The target is the ribosomal RNA processing protein 1 homolog A-like from melon (Cucumis melo), or possibly one domain of it. The site is a largely hydrophobic patch near its N-terminus, formed by helical stretches and neighbouring loops. The binder is a 116-residue nanobody, and both chains are numbered sequentially, with no antibody scheme.

Target sequence: MEEVVEGDQNFTSLVMLLAFFNKATRDKTLRVIIKIWLPTQTSLFVGDMKKLWNGLFYCVWHTNKVPVQSKIINRLASLLLHLNLLFTFQYFSVFLVTMHCEWVEIDALRLDKFYLLIRRFVHQFFALLKKHSWDLELCCRLVQVLEQRVFFTNDKFHGNGNGVSYQIASVFLKELRHFFPFGRKLSMSCSSHSFFQ

Starting nanobody: QVQLVESGGGLVRTGGSLRLSCAASGSIGDLTLFKWYRQAPGLQREWIATILDERTLAYASSVEGRFTGSRENEETVYLYLNNLEPEDTAVYYCEVFLLERLKQYWGQGTQVTVSS

Predicted complex (target, then binder):
Amino acid sequence: MEEVVEGDQNFTSLVMLLAFFNKATRDKTLRVIIKIWLPTQTSLFVGDMKKLWNGLFYCVWHTNKVPVQSKIINRLASLLLHLNLLFTFQYFSVFLVTMHCEWVEIDALRLDKFYLLIRRFVHQFFALLKKHSWDLELCCRLVQVLEQRVFFTNDKFHGNGNGVSYQIASVFLKELRHFFPFGRKLSMSCSSHSFFQ
Amino acid sequence: QVQLVESGGGLVRTGGSLRLSCAASGSIGDLTLFKWYRQAPGLQREWIATILDERTLAYASSVEGRFTGSRENEETVYLYLNNLEPEDTAVYYCEVFLLERLKQYWGQGTQVTVSS
């Protein structure tokens, strides 16, 4: 009989193993996190989600071969369609925070995969909204996340915001046009939320 | 199913040493992580060591330099307690974390008592 005794969360063990110097250990841990652990979560403390994302960021950072890069990126982004809905917003919000915090550490050789990562995440979030028939509440929550994490972040440099903010905004607009490929005529009396429906 | 048995606790004088062992039985799988905790009366359980293999060990600052972990094999780990002080008196617990099952198993603990 399996007995589970109160103790430390699986989280601490997973993060330690995800940050491990041994590649085989990191790869197996990443697979467990993506396929098993994250889909069973409903929330994390924000600090813990940030720790997790730092580990996920470096898993992407260490990946040098294009087929492996694309596979990991697509798996991380596709989780947006498979997580608890509220948890998905936490996962996505902290992803944006992580991209802002780590952007200065990304050298020119790695930029393309992180652009791809951003593009896949934004794409899958729109796919999530489409799956939920562009539900007004969900669209409003996405707008709030983008306002807080992309458009109205730390703006100590007036008009010269973080370069990643411009990239995220550009990707957002491009993906929006993908899901609404046409200036399809909406009623002129409709607000922006009608656009999302 | 996994069972853990801790052993090696006992009474020792200040400055003394003990070796705790933790043996896992049952199907523990491919990749396992062993941890040591302790709990003094009236206090919260405190993490003290994590053991994956010979090169992959972590310690709480409260015991670093005095306690040393080692892994004998896939099923057995040790914790060497050196230069023991009365503040080290606690029940010492072993936990195994099975990565591929996302399961934790705990032993029943072994009492360590350090007298002055």

Every structure and effect described here comes from computational prediction, not from measurement.

At the start, the nanobody's CDR3 lays Phe97, Leu99 and Leu102 across a surface that includes target Leu14, Leu17, Val32, Ile36 and Trp37. In CDR2, Leu52 and Thr56 meet target Phe20, while Asp30 in CDR1 and Glu100 in CDR3 form salt bridges with target Lys28. Each candidate is made from, and compared with, the best design so far, called the current lead. Edits always refer to the nanobody.

The first candidate is D30E/L33R/K35R/E100D, and predicted binding is reduced. Beforehand, both acidic residues pair with target Lys28, Leu33 rests on target Leu17, and Lys35 hydrogen-bonds to target Ser13. Afterwards the model finds no reliable pose. A charged arginine beside Leu17 is a plausible liability, but no single edit can be blamed.

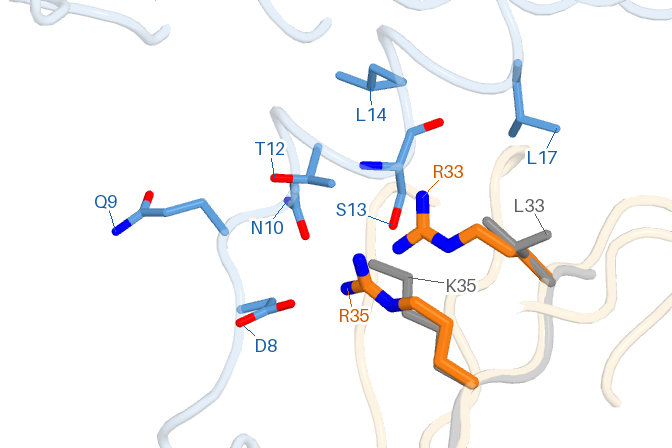
K35R and L33R near target Ser13 and Leu17, with the variant laid onto the earlier pose; old side chains are gray, new ones orange and target residues blue. The close-ups each come from a single predicted structure, whose polar contacts are dashed; the description keeps to bonds found in a majority of the models.

With L102V in CDR3, predicted binding is improved. Leucine touches target Leu14, Val32, Ile36 and Trp37, and its backbone hydrogen-bonds to target Asn10. Valine sits against only Asn10 and Trp37, but the pose shifts and nanobody Leu33 gains target Met16. The shorter, β-branched side chain may let the whole nanobody settle better. This becomes the current lead.

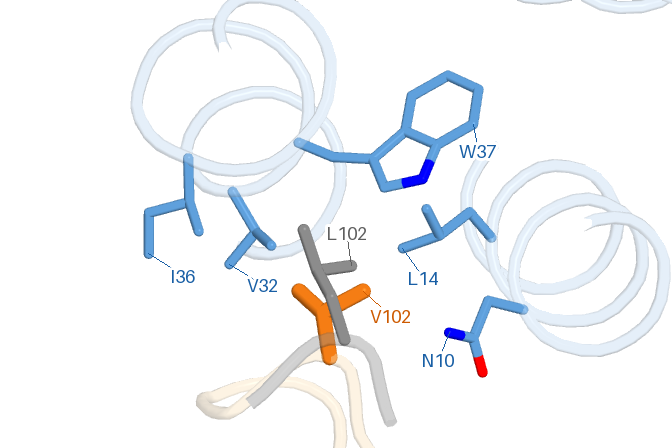
L102V with target Asn10, Leu14, Val32, Ile36 and Trp37.

L33F/F97W/L99F/E100I is expected to be a much weaker binder. It enlarges three side chains that lie against the target's helices and removes the acid that pairs Glu100 with target Lys28. No dependable pose remains, perhaps because the larger rings crowd the interface.

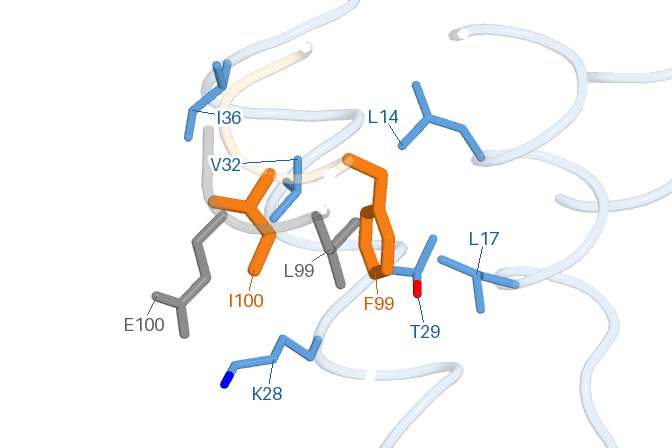
L99F and E100I near target Leu17, Lys28 and Val32, with the variant laid onto the earlier pose.

L31I, in CDR1, is more likely to bind, by the model. Here leucine only grazes target Thr25, whereas isoleucine nestles against Leu17, Thr25 and Lys28. Nanobody Arg55 also reaches target Phe21, although Lys35 loses its hydrogen bond to target Ser13. Moving the branch closer to the backbone seems to fill this spot better, and the edit is kept.

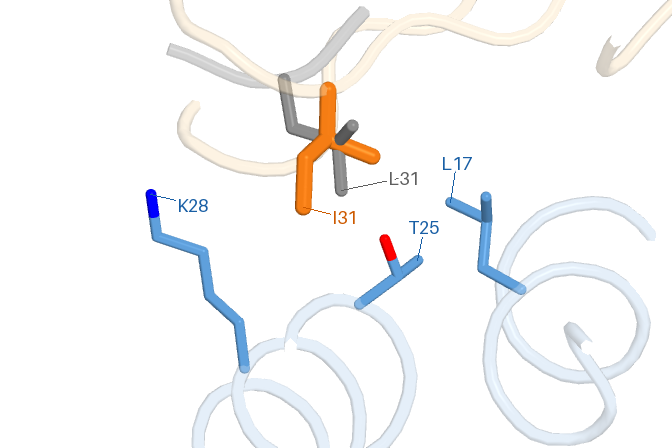
L31I with target Leu17, Thr25 and Lys28.

F97Y sharply reduces predicted binding. The CDR3 phenylalanine covers target Asn10, Ser13, Leu14 and Leu17, and with tyrosine the model cannot place the nanobody confidently. The only addition is a hydroxyl, which probably lacks room or a hydrogen-bond partner there.

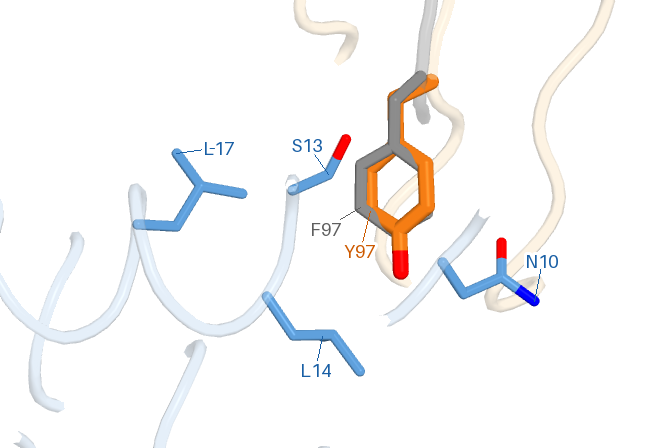
F97Y with target Asn10, Ser13, Leu14 and Leu17.

D30E on its own leaves predicted binding essentially unchanged. Either acid forms the salt bridge with target Lys28, whose flexible side chain can presumably absorb the difference in length. The current lead keeps Asp30.

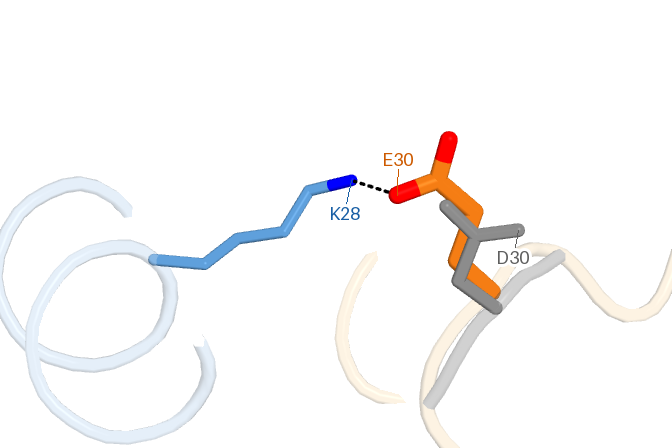
D30E with target Lys28.

The candidate L33N/L52V/D53N/L99I is far less likely to bind, by the model. In the current lead, Leu33, Leu52 and Leu99 all touch target Leu17, and Asp53 lies against target Phe20. The candidate has no trustworthy pose. Disturbing so much of the cover around Leu17 at once may be the cause.

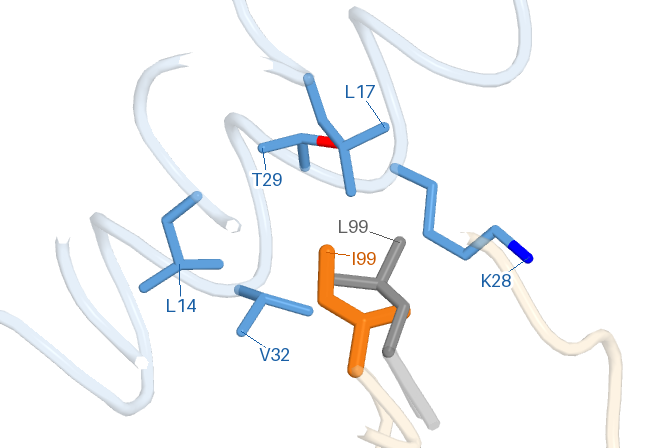
L99I with target Leu14, Leu17, Lys28, Thr29 and Val32.

For L33P, predicted binding is greatly reduced. Leucine spans target Ser13, Met16 and Leu17, but proline reaches only Leu17. Nanobody Ile31 trades target Leu17 and Thr25 for Phe20, and new contacts from Lys35 and Leu52 do not compensate. Proline likely covers too little of the helix and may also distort CDR1.

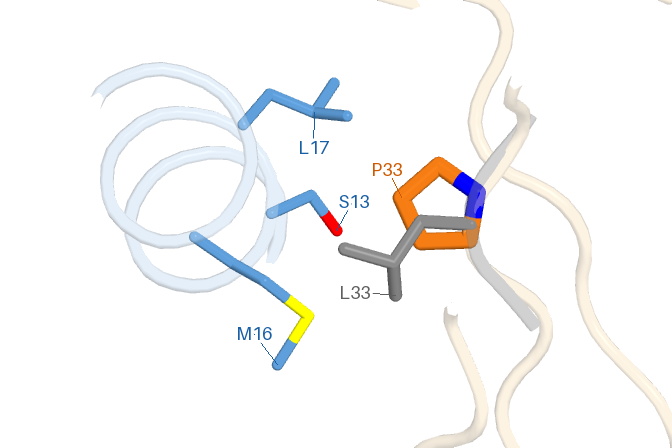
L33P with target Ser13, Met16 and Leu17.

D53Y, in CDR2, makes little difference to predicted binding. Tyrosine keeps the contact with target Phe20 and adds a hydrogen bond to target Thr25. The pose shifts and a few other contacts appear, including the bond from Lys35 to target Ser13. Extra contacts need not add up to a predicted gain, and the edit is not kept.

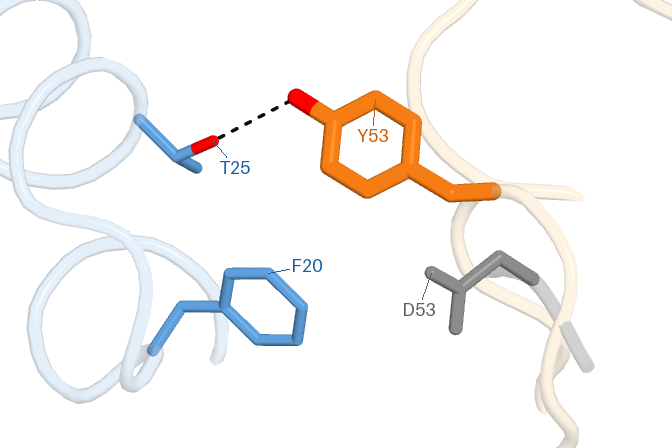
D53Y with target Phe20 and Thr25, with the old binder laid onto the new pose.

L52F/A58L/K103A/Q104S is expected to be a stronger binder. In CDR2, Phe52 keeps leucine's contacts with target Leu17 and Phe20, and Leu58 reaches target Met16, where alanine had no steady partner. In CDR3, position 103 still just brushes target Asn10, and Ser104 gives up glutamine's contact with target Gln9. Lys35 regains its bond to target Ser13, and Val102 meets Asn10. More hydrophobic coverage from CDR2 could explain the gain, but the edits are not tested separately. All four enter the current lead.

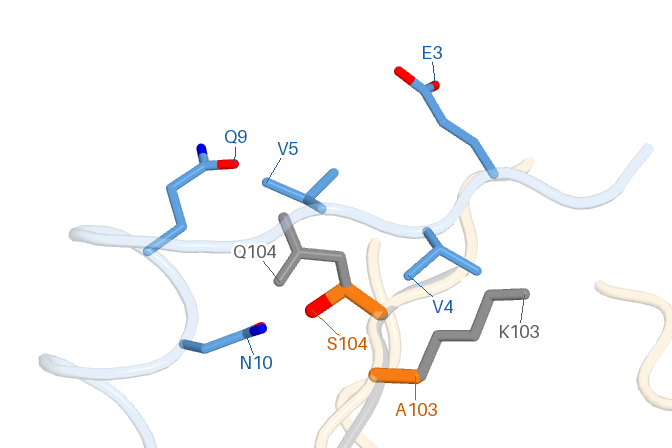
Q104S and K103A near target Glu3, Gln9 and Asn10.

L33N alone is expected to give a much weaker binder. Where leucine lies across target Ser13, Met16 and Leu17, asparagine makes only glancing contact with Ser13 and Leu17. Together with the proline result, this suggests that the position needs a hydrophobic side chain with leucine's reach. This edit may also account for much of the loss in the earlier candidate that contained it.

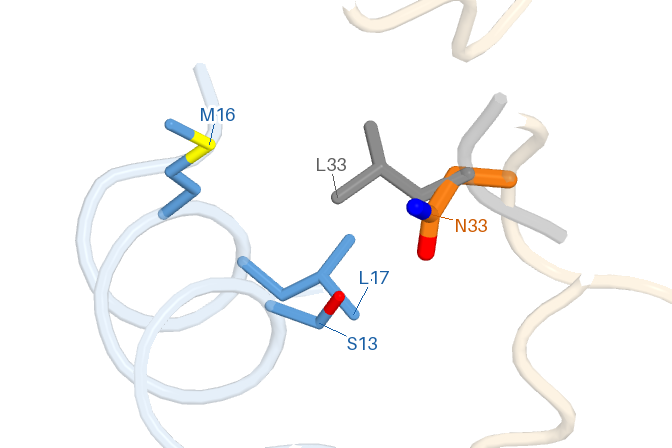
L33N with target Ser13, Met16 and Leu17.

With K35S/V102T/A103I/Y105A, predicted binding is strongly reduced. Ser35 cannot hold lysine's hydrogen bond to target Ser13. Thr102 keeps the backbone bond to target Asn10 that valine makes in the current lead, and still touches Trp37, but its side chain leaves Asn10. Positions 103 and 105 are marginal before and after. The lost bond and a polar group beside Trp37 are both possible causes.

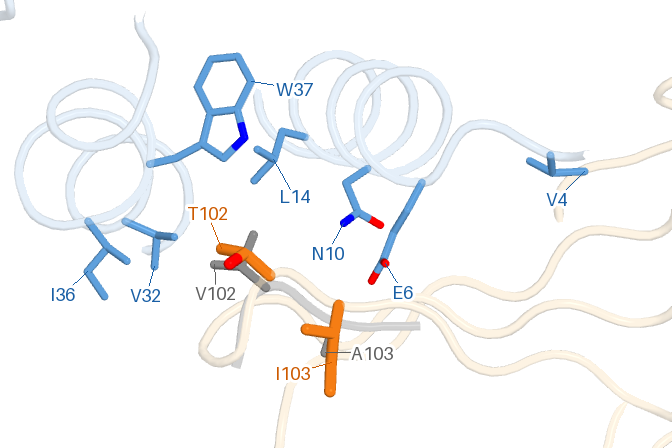
V102T and A103I near target Asn10, Val32, Ile36 and Trp37.

Predicted binding is about the same for T56I. Isoleucine extends this CDR2 position's contact from target Phe20 to Phe21, but nanobody Phe52 loses target Leu17. The two effects may cancel, and Thr56 stays.

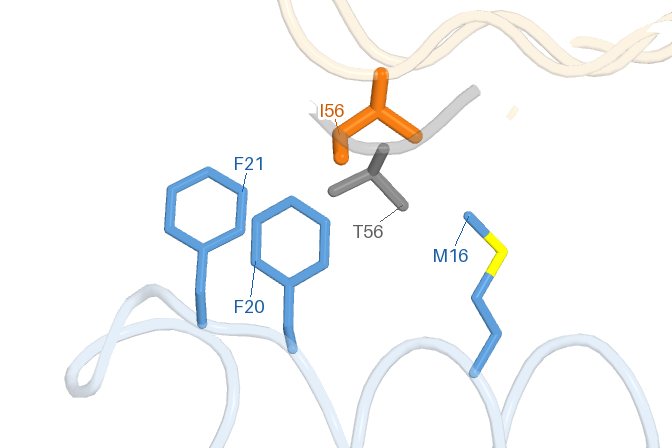
T56I with target Met16, Phe20 and Phe21.

T32N/K35R/L98I/V102I improves predicted binding. Ile102 retains the backbone bond to target Asn10 and extends from Trp37 to Val32 and Ile36. Arg35 hydrogen-bonds to target Ser13 as lysine did, while nanobody positions 32 and 98 have no steady partner before or after. The gain comes even though Glu100 loses its salt bridge with target Lys28 and Thr50 leaves target Met16. The contacts do not establish which edit is responsible, and all four pass into the current lead.

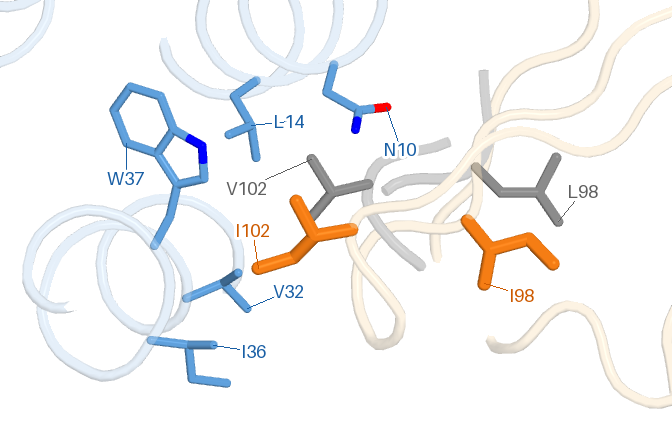
V102I and L98I near target Asn10, Val32, Ile36 and Trp37.

The model rates D30N/F52L/I102E/S104L as far less likely to bind and offers no convincing pose. Asn30 lacks the charge that pairs with target Lys28, Leu52 removes the ring lying on target Met16, Leu17 and Phe20, and position 104 starts with only faint contacts. Glu102 would bring a charge against target Val32, Ile36 and Trp37, a likely cost, though not one tested alone.

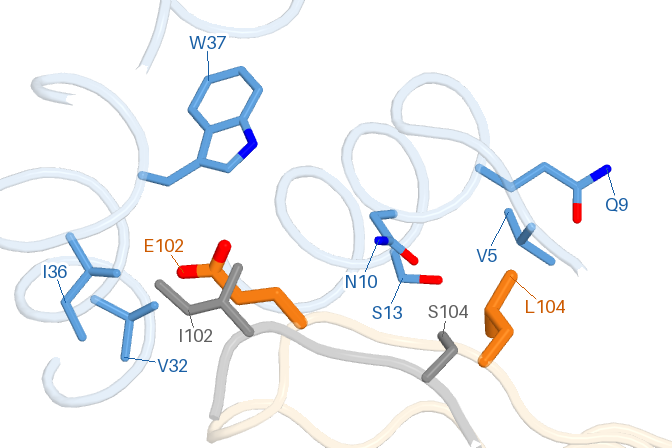
I102E and S104L near target Gln9, Asn10, Ile36 and Trp37.

L58M/F97Y/L99V/I102Y is also expected to bind much more weakly. The pose shifts, leaving Tyr97 with only target Asn10 and Val99 with only target Val32. Tyr102 hydrogen-bonds to target Trp37 but loses the backbone bond to Asn10. Met58 and Arg35 make new contacts, yet nanobody residues 31, 97 and 99 all leave target Leu17. F97Y, already costly alone, is a likely contributor.

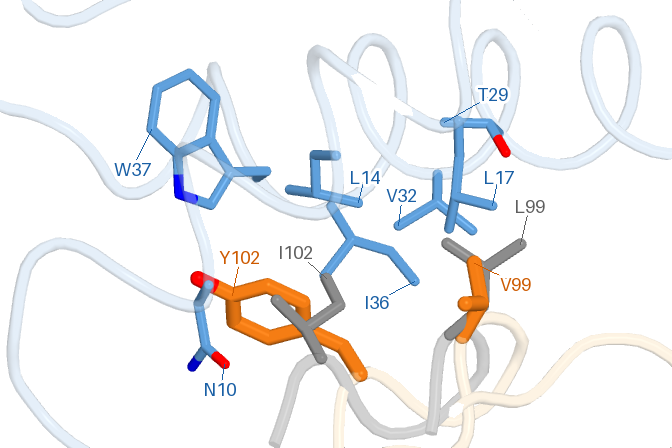
I102Y and L99V near target Leu17, Val32, Ile36 and Trp37.

With I102V, predicted binding is effectively unchanged. Valine gives up target Val32 and Ile36 but lies against Asn10 and Trp37 and keeps the backbone bond. Isoleucine's extra reach therefore seems to matter little, and the gain from T32N/K35R/L98I/V102I probably owes more to the other three edits. The current lead keeps Ile102.

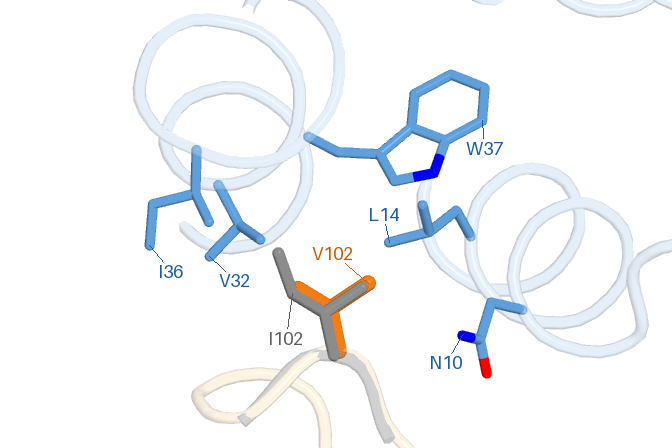
I102V with target Asn10, Val32, Ile36 and Trp37.

The best design overall carries L31I/T32N/K35R/L52F/A58L/L98I/L102I/K103A/Q104S. It is expected to be a far stronger binder than the starting nanobody, and its interface is modelled with confidence.

Final nanobody: QVQLVESGGGLVRTGGSLRLSCAASGSIGDINLFRWYRQAPGLQREWIATIFDERTLLYASSVEGRFTGSRENEETVYLYLNNLEPEDTAVYYCEVFILERIASYWGQGTQVTVSS

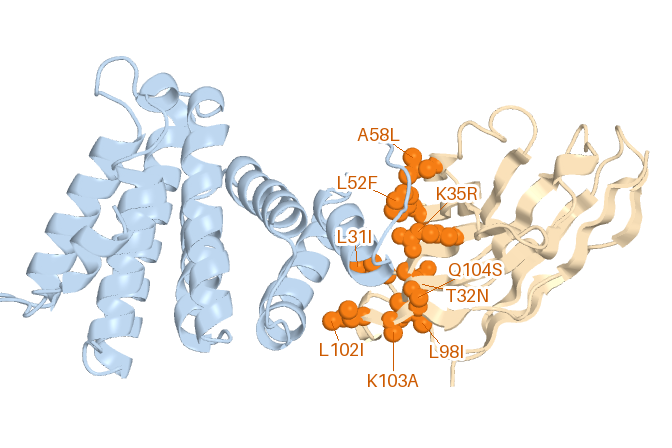
The final complex, with the target in pale blue, the nanobody in pale orange and side chains that differ from the start as orange spheres.

For this target, the predictions favor close hydrophobic coverage of Leu17 and its neighbours, supplied by nanobody Ile31, Leu33, Phe52, Phe97 and Leu99, with Phe52 and Thr56 also covering target Phe20. Beside target Trp37, position 102 does best with a β-branched, nonpolar residue, either valine or isoleucine. Polar contacts frame this core: an acid of either length at position 30 for target Lys28, a long basic side chain at 35 for target Ser13, and hydrogen bonds from framework Tyr37 to target Gln9 and from the backbone of 102 to target Asn10.

The predictions most clearly disfavor tyrosine at 97 and asparagine or proline at 33. Larger aromatics in the core, replacements for Leu99, and polar or charged residues at 102 also fare poorly, though only in combination with other edits. Adding contacts at positions 53 and 56 brings no predicted benefit.